Client: The target is a polymerase nucleotidyl transferase domain-containing protein from Synechococcales, possibly just one domain of it: MTAATLADWTTPRPYALPDLGPGIDGERREALELALQTMAADPTVQALVLFGSRATGTARPDSDLDLLVVERTPHLEGPAKVASWWRHFEPLKQLRLPVDLIVSGSADAARLAGSRWHVISEAARHGRVLVVRP

The starting minibinder is: HKNIRSLNDEPDSTLEALAEAFGVKAGDSDVGKARIVTLADGKEYWLVVMWNKDEDRFEAYLEPVNPEQQ

Computed backbone of the complex, before any changes:
């Protein structure tokens, strides 16, 4: 089956952590699991989406953690987006991996999923949804 | 947050070079990217690069990896 399937970050789905590839074991794996659970419990979060090489199974041990946070608020811009970015980054600090973190409002993410913005569009096309909250 | 040091007083060309090196692009949906760097003091920092839409420029920040270092 090779049909294109876009990530669904609107239909509720319980938290599940897939295999993240090489370099994520021991204390790092524990830190990551705690970080993702913390982020998933944040009431502003609608969905967490893993993308990039760790989602596609092509990661190297030192590959980035590429993560999209979709917030419940439809539009997230300006200083609020920056503040949200730092809030969601905080749990990730103990990983000591490079982090590519995108934070988006729910309507903004839906609009950009079909655009030429390859980062959110990449998450929509090749990402793995970790959780969608009710 | 209280240990975050801004690099936004650096020339725009320096911030643009950091953005290019990190792969951060201008726009609302651009990634905030964080990498660990070791500075001349021998200490590790999170170097964070992102786009500021309101000021139409890249921004960069340093935060110590080990908060005990302030």
């Amino acid at each position: 089956m090779t049909a294109a399937t876009l990530a669904d970050w609107t239909t509720p789905r319980p938290y599940a952590l897939p295999d993240l590839g090489p370099g994520i074991d021991g204390e790092r794996r524990e830190a990551l699991e705690l970080a993702l659970q913390t982020m998933a419990a944040d009431p502003t979060v609608q969905a967490l989406v893993l993308f990039g090489s760790r989602a596609t199974g092509t990661a190297r041990p030192d590959s980035d953690l590429d993560l999209l946070v979709v917030e419940r608020t439809p539009h997230l811009e300006g200083p609020a987006k920056v503040a949200s970015w730092w809030r969601h980054f905080e749990p990730l600090k103990q990983l000591r991996l490079p982090v590519d973190l995108i934070v988006s409002g729910s309507a903004d993410a839906a609009r950009l999923a079909g655009s030429r913005w390859h980062v959110i569009s990449e998450a929509a096309r090749h990402g793995r949804v970790l959780v969608v909250r009710p | 947050h209280k240990n975050i040091r801004s690099l936004n007083d650096e020339p725009d060309s320096t911030l643009e070079a950091l953005a290019e090196a990190f792969g951060v692009k201008a726009g609302d949906s651009d990634v905030g990217k964080a990498r660990i760097v070791t500075l001349a003091d021998g200490k590790e920092y999170w170097l964070v690069v992102m786009w500021n839409k309101d000021e139409d420029r890249f921004e960069a920040y340093l935060e110590p990896v080990n908060p005990e270092q302030q």

Consultant: All structures and binding effects discussed here are predicted by computation rather than measured in a laboratory.

Client: What happens with D9N, D12V and D28N in the binder? Loop residue D9 and helix residue D12 have no stable target contact, while loop residue D28 grazes the target's K81.

Consultant: The modelled interaction gets stronger, and this design becomes the incumbent. N28 brushes target H118 and V119, binder D30 now lies against H118 and hydrogen-bonds to it, and binder H1 hydrogen-bonds to target E90. N9 and V12 make no lasting contact. Shedding negative charge may help the loop around D30 settle, but no single mutation can be credited.

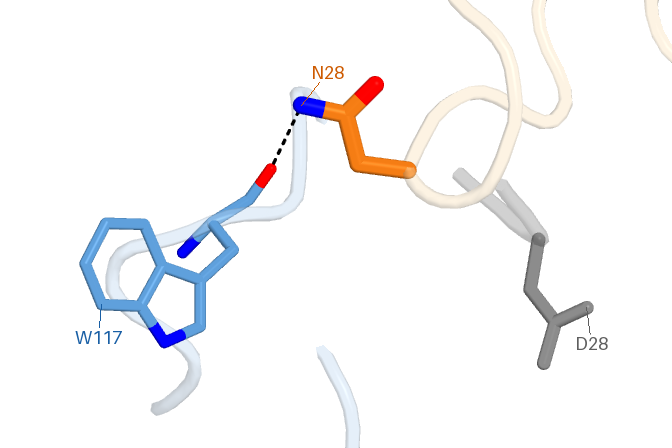
D28N near target W117, with the old binder laid onto the new pose, the old side chain gray, the new one orange and target residues blue. Only one of the repeated predictions is pictured each time, with dashes for its possible hydrogen bonds; the text follows the consensus of the predictions, so the two can differ.

Client: On that incumbent, what about A34D, E44L and W46F? A34, in the first strand, touches target F89 and pairs backbones with V99. In the second strand, E44 forms a salt bridge with target R96, and W46 rests against F89, K93 and R96.

Consultant: It comes out far behind in the prediction, with no reliable binding pose. Burying a charge beside F89 could be costly, as could losing the salt bridge or shrinking the tryptophan.

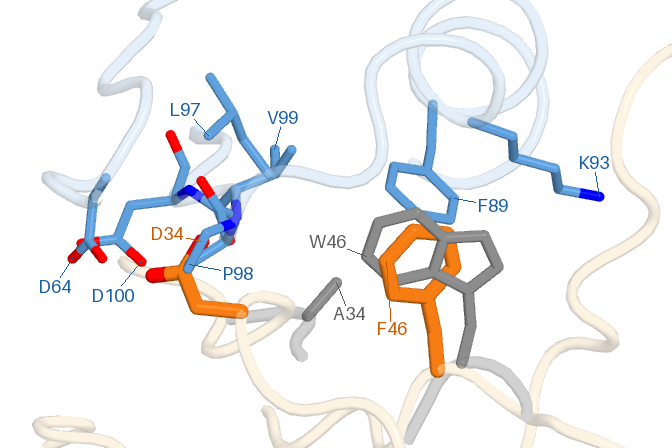
A34D and W46F, laid onto the earlier design's pose, with target residues including F89, K93 and V99.

Client: And R35Q with Y61H? First-strand R35 forms salt bridges with target D64 and D100 and touches P98. Third-strand Y61 lies against target W86.

Consultant: The modelled interaction gets weaker. Q35 only skims P98, H61 still meets W86, and binder H1 loses its bond to E90. Neutral glutamine cannot replace those salt bridges, a plausible cause, though the smaller ring at 61 may contribute.

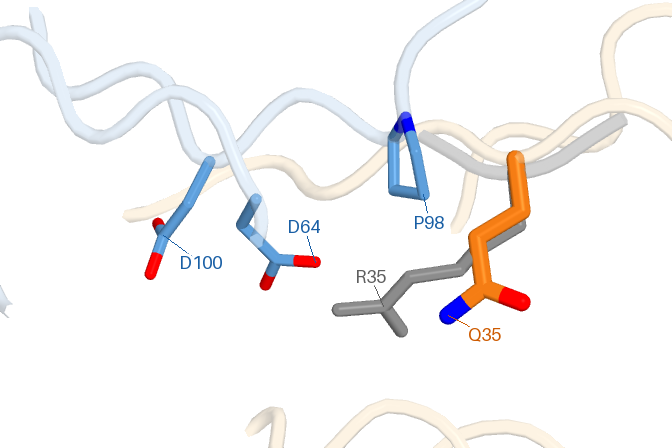
R35Q with target D64, P98 and D100.

Client: How do I4T, L18I and V31T fare? Loop residue I4 touches target W86, helix residue L18 has no stable contact, and first-strand V31 sits against target I102.

Consultant: They come out behind in the prediction. T4 keeps W86 and I18 stays uninvolved, but T31 only grazes I102 and its neighbours. Binder R35 loses its bridge to D100, although W46 gains target L97 and M50 gains W86. Threonine's hydroxyl may suit these greasy surfaces poorly.

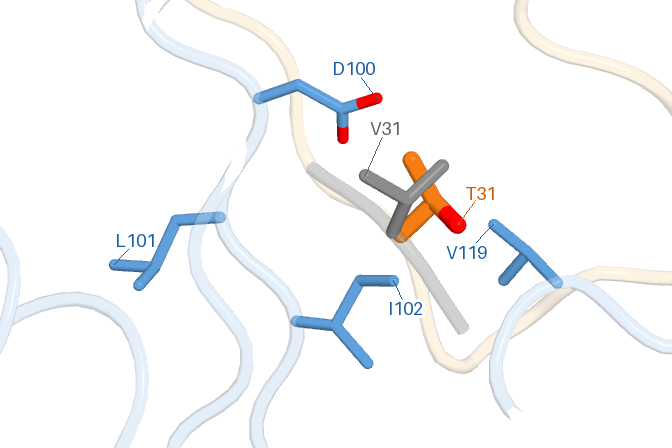
V31T with target D100, L101, I102 and V119.

Client: Consider D30Q, A34R and D54Y. Loop residue D30 forms a salt bridge with target K81 besides bonding to H118. A34 sits against target F89, and D54, in another loop, brushes target G78.

Consultant: The modelled interaction gets much weaker, and no convincing pose emerges. Arginine may be too large for alanine's place, and glutamine gives up the charge facing K81, but their effects cannot be separated from D54Y.

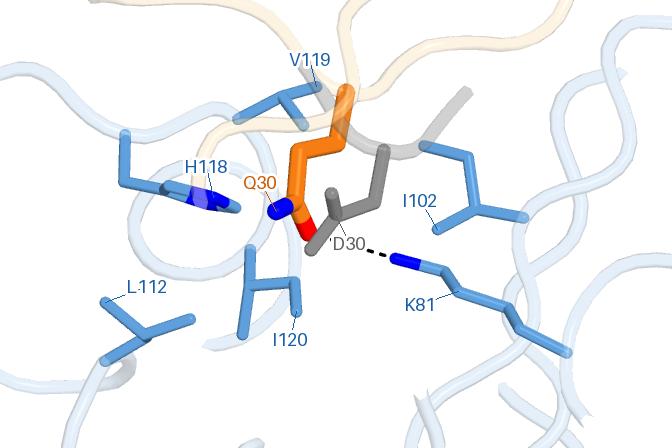
D30Q with target residues including K81 and H118.

Client: What if the mutations are D30A, A34Y and R35Y? The original residues engage the target's K81 and H118, F89 and V99, and D64, D100 and P98, respectively.

Consultant: That design falls far behind in the prediction, its placement uncertain. It removes charged partners for the target while putting a bulky ring at 34, and either could disrupt docking.

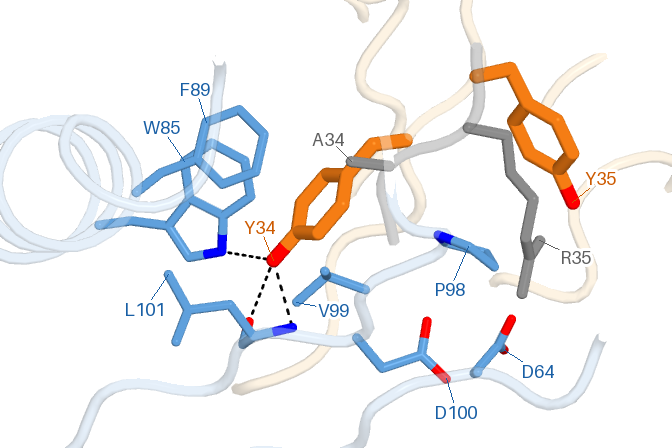
A34Y and R35Y with target residues including D64, F89, V99 and D100.

Client: How about exchanging charges with K33E and E63K? First-strand K33 lies along target D100 in a salt bridge. Third-strand E63 bridges to target K93, but also sits near the like-charged E90.

Consultant: The modelled interaction is far weaker, without a trustworthy pose. In the incumbent's arrangement, E33 would face an acid and K63 a lysine, so repulsion probably outweighs any attraction to E90.

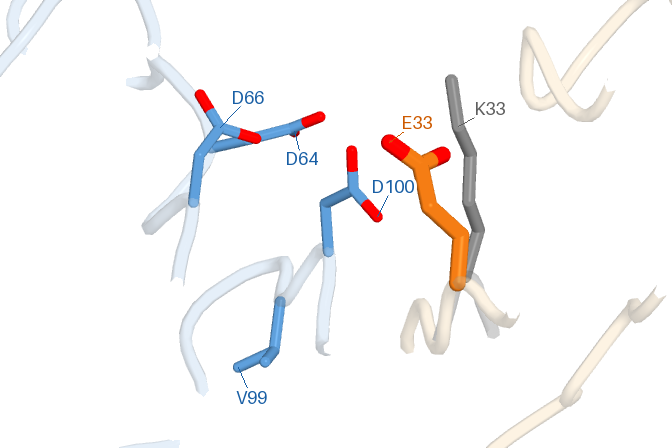
K33E with target D64, D66, V99 and D100.

Client: What does Y61W do alone? The tyrosine rests against W86 on a target helix.

Consultant: It comes out ahead in the prediction and becomes the incumbent. W61 keeps W86 and also reaches target V82, while binder V31 gains contact with V119. The larger ring probably covers more of this hydrophobic helix face, which fits the earlier setback in the design carrying the smaller histidine.

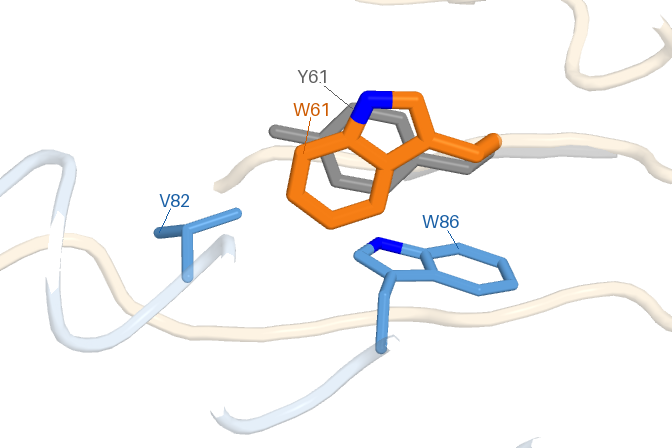
Y61W with target V82 and W86.

Client: With W61 in place, what about F22L in the binder's helix and Q69Y near its tail end? Neither original residue has a stable target contact.

Consultant: The modelled interaction gets stronger, so both are carried forward in the new incumbent. Neither new residue holds a target contact either. Binder V31 even loses its contact with D100, and D54 its hydrogen bond to the backbone of target G78. The contacts do not explain this gain.

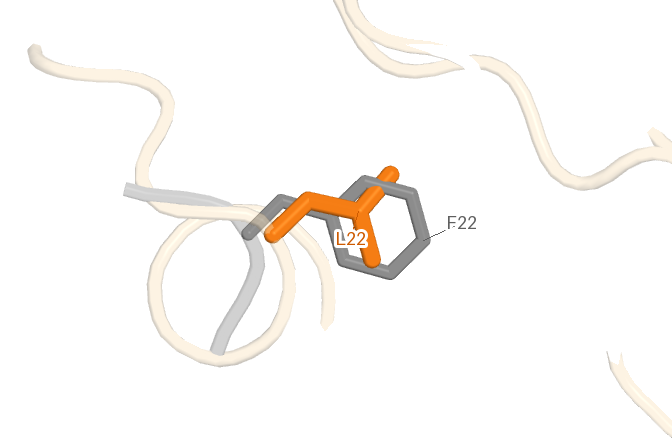
F22L, with no target residue close enough to be drawn.

Client: And A34L with V65I? A34 nestles against target F89 while pairing with V99, and loop residue V65 just brushes target R96.

Consultant: The pair lands far behind in the prediction, with no dependable pose. Leucine is hydrophobic like alanine, so crowding at 34 seems likelier than a polarity mismatch, though V65I may share the blame.

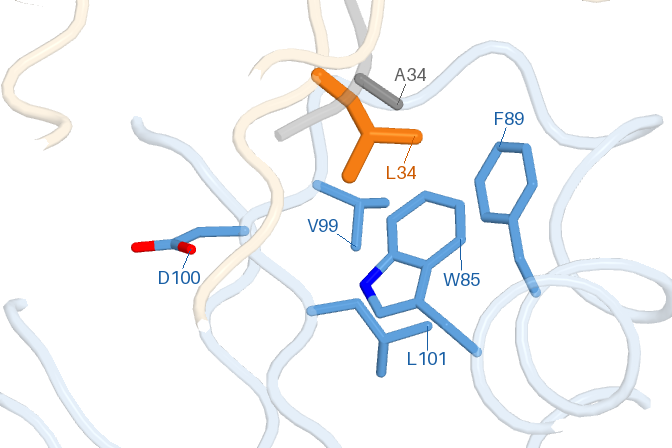
A34L with target W85, F89, V99, D100 and L101.

Client: Suppose both D30 and E63 lose their charge, through D30Q and E63Q. D30 holds target K81 and H118, and E63 pairs with target K93 near E90.

Consultant: The modelled interaction gets much weaker. Q30 merely rests against K81 and loses H118, while Q63 touches W86 and hydrogen-bonds to K93. Neutral amides appear to be poor substitutes for acids facing these lysines.

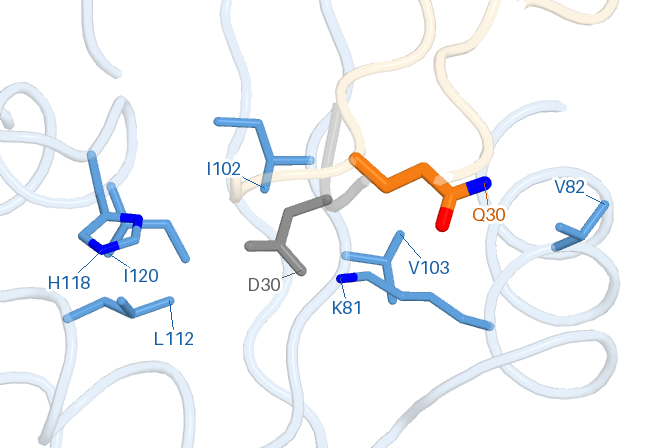
D30Q with target residues including K81 and H118.

Client: What about A34I by itself? The alanine touches target F89, and its backbone hydrogen-bonds to V99.

Consultant: It comes out far behind in the prediction. Yet I34 keeps the backbone bond and contacts target W85, F89 and V99. The branched side chain probably crowds the space where the binder's strand joins the target's. This isolates position 34, and every other larger residue tried there also appeared in a design that fell far behind.

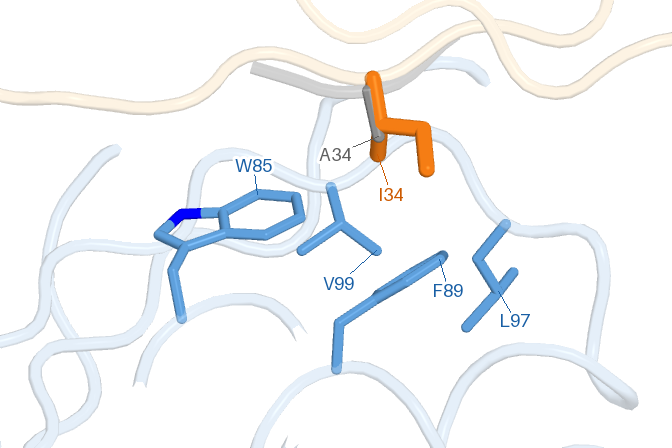
A34I with target W85, F89, L97 and V99.

Client: And E63P alone, replacing the glutamate that bridges to target K93 beside E90?

Consultant: The modelled interaction gets weaker. P63 touches target W86, but the salt bridge is gone. As with the lysine and glutamine variants, losing the attraction to K93 seems to outweigh relief from E90. Proline may also strain the strand.

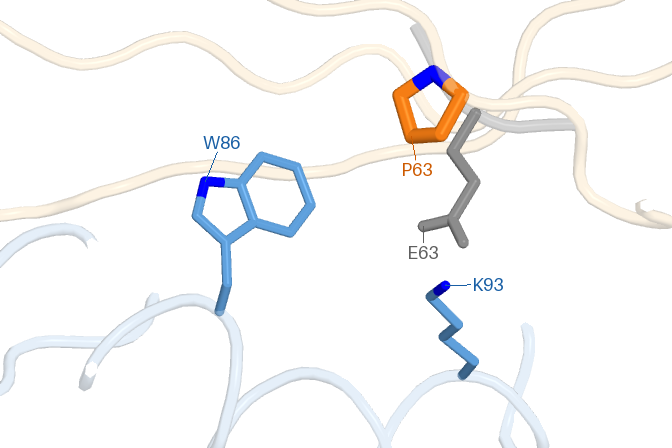
E63P with target W86 and K93.

Client: How does K33L fare? The lysine both lies against target D100 and pairs with its charge.

Consultant: This mutation puts the design far behind in the prediction. L33 still touches D100 but cannot form the salt bridge, and binder I4 loses target W86. Together with the K33E design, this suggests that the positive charge matters more than the contact alone.

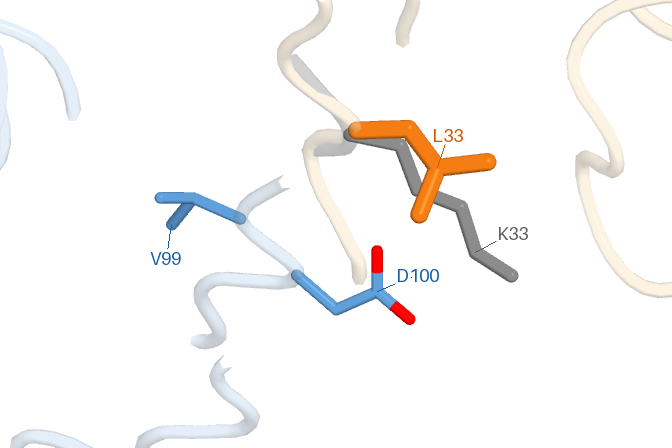
K33L with target V99 and D100.

Client: What about E59P and E63Q, both in the third strand? E59 has no stable target contact, while E63 has its salt bridge to target K93.

Consultant: The modelled interaction becomes much weaker. Q63 hydrogen-bonds to K93, P59 stays uninvolved, and binder I4 slips off W86. The lost charge may again matter, and proline at 59 could distort the sheet, since it lacks a backbone hydrogen-bond donor.

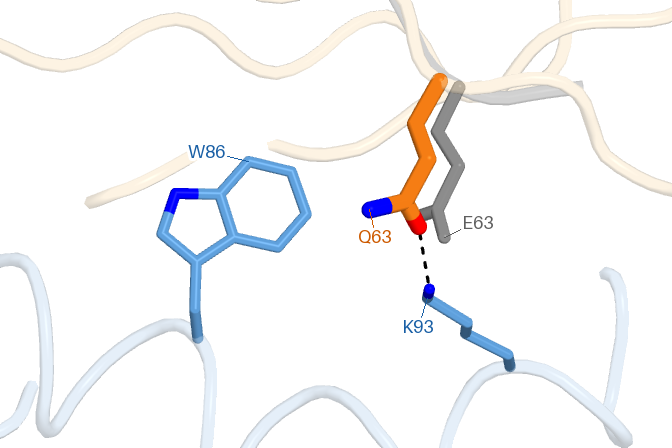
E63Q with target W86 and K93.

Client: Take E44Y with V65I. E44 forms a salt bridge with target R96, which V65 lightly touches.

Consultant: The design comes out far behind in the prediction. Neither new residue holds a target contact, and binder W46 loses R96 too. W46 gains a hydrogen bond to K93's backbone, E63 lies against K93, and Y69 reaches target Q94, but these apparently cannot make up for releasing R96.

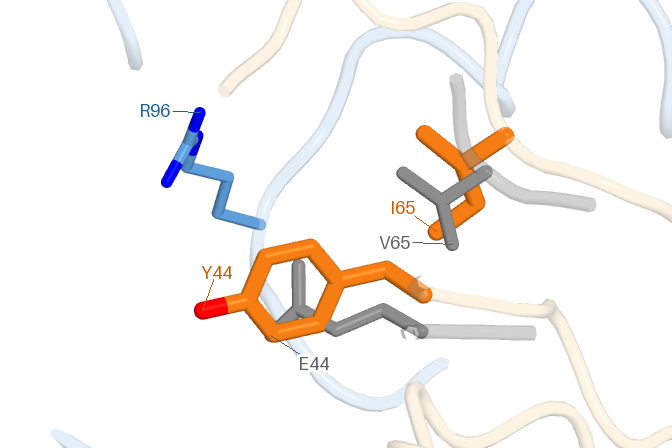
E44Y and V65I with target R96.

Client: And H1N with E44V? In the incumbent, the binder's terminal H1 has no stable contact, and E44 pairs with target R96.

Consultant: The modelled interaction gets weaker. N1 skims target E90 and K93, V44 only grazes R96, and binder Y69 touches target Q94. The missing salt bridge is the likely cause, consistent with the leucine and tyrosine designs, although position 44 is never changed alone.

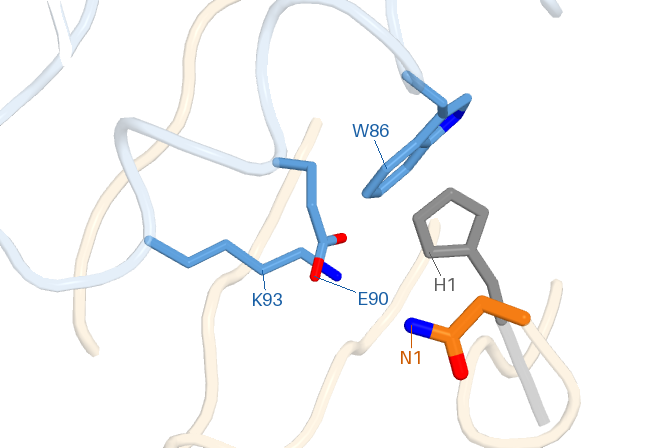
H1N with target W86, E90 and K93.

Client: Which design is best overall?

Consultant: The one carrying D9N, D12V, F22L, D28N, Y61W and Q69Y. It comes out far ahead of the start in the prediction, with a confidently modelled interface. Its sequence is: HKNIRSLNNEPVSTLEALAEALGVKAGNSDVGKARIVTLADGKEYWLVVMWNKDEDRFEAWLEPVNPEYQ

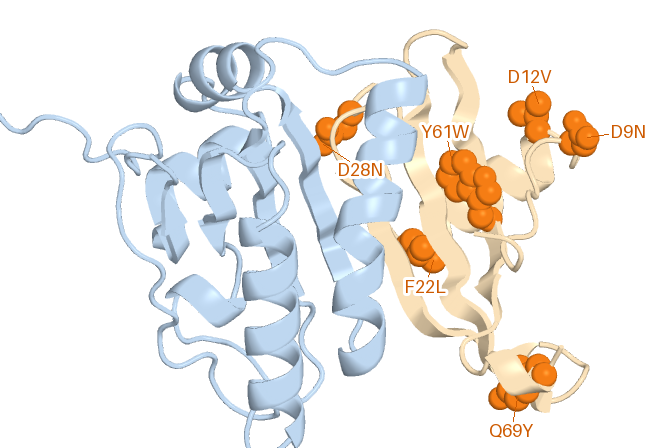
The whole final complex, with the target pale blue, the binder pale orange and side chains that differ from the start as orange spheres.

Client: So what does this target want from a binder?

Consultant: The predictions favor a binder strand that pairs with the target's, G32 bonding to L101 and A34 to V99, with alanine kept at 34 and hydrophobic V31 against target I102 and V119. Binder I4, W46, V48, M50 and W61 cover the target's helix face of V82, W85, W86 and F89. Position 61 is where a larger aromatic is predicted to help.

Around that core, the predictions favor complementary charges: binder K33 for target D100, D30 for K81 and H118, E44 for R96, and E63 for K93. K33 has the clearest support, since the others are mostly changed in combination. R35 may be worth keeping, though its salt bridges are not evident in the final model. The predictions argue against enlarging position 34, neutralizing or reversing those charges, and probably against putting proline in the strands or polar residues on the hydrophobic patches.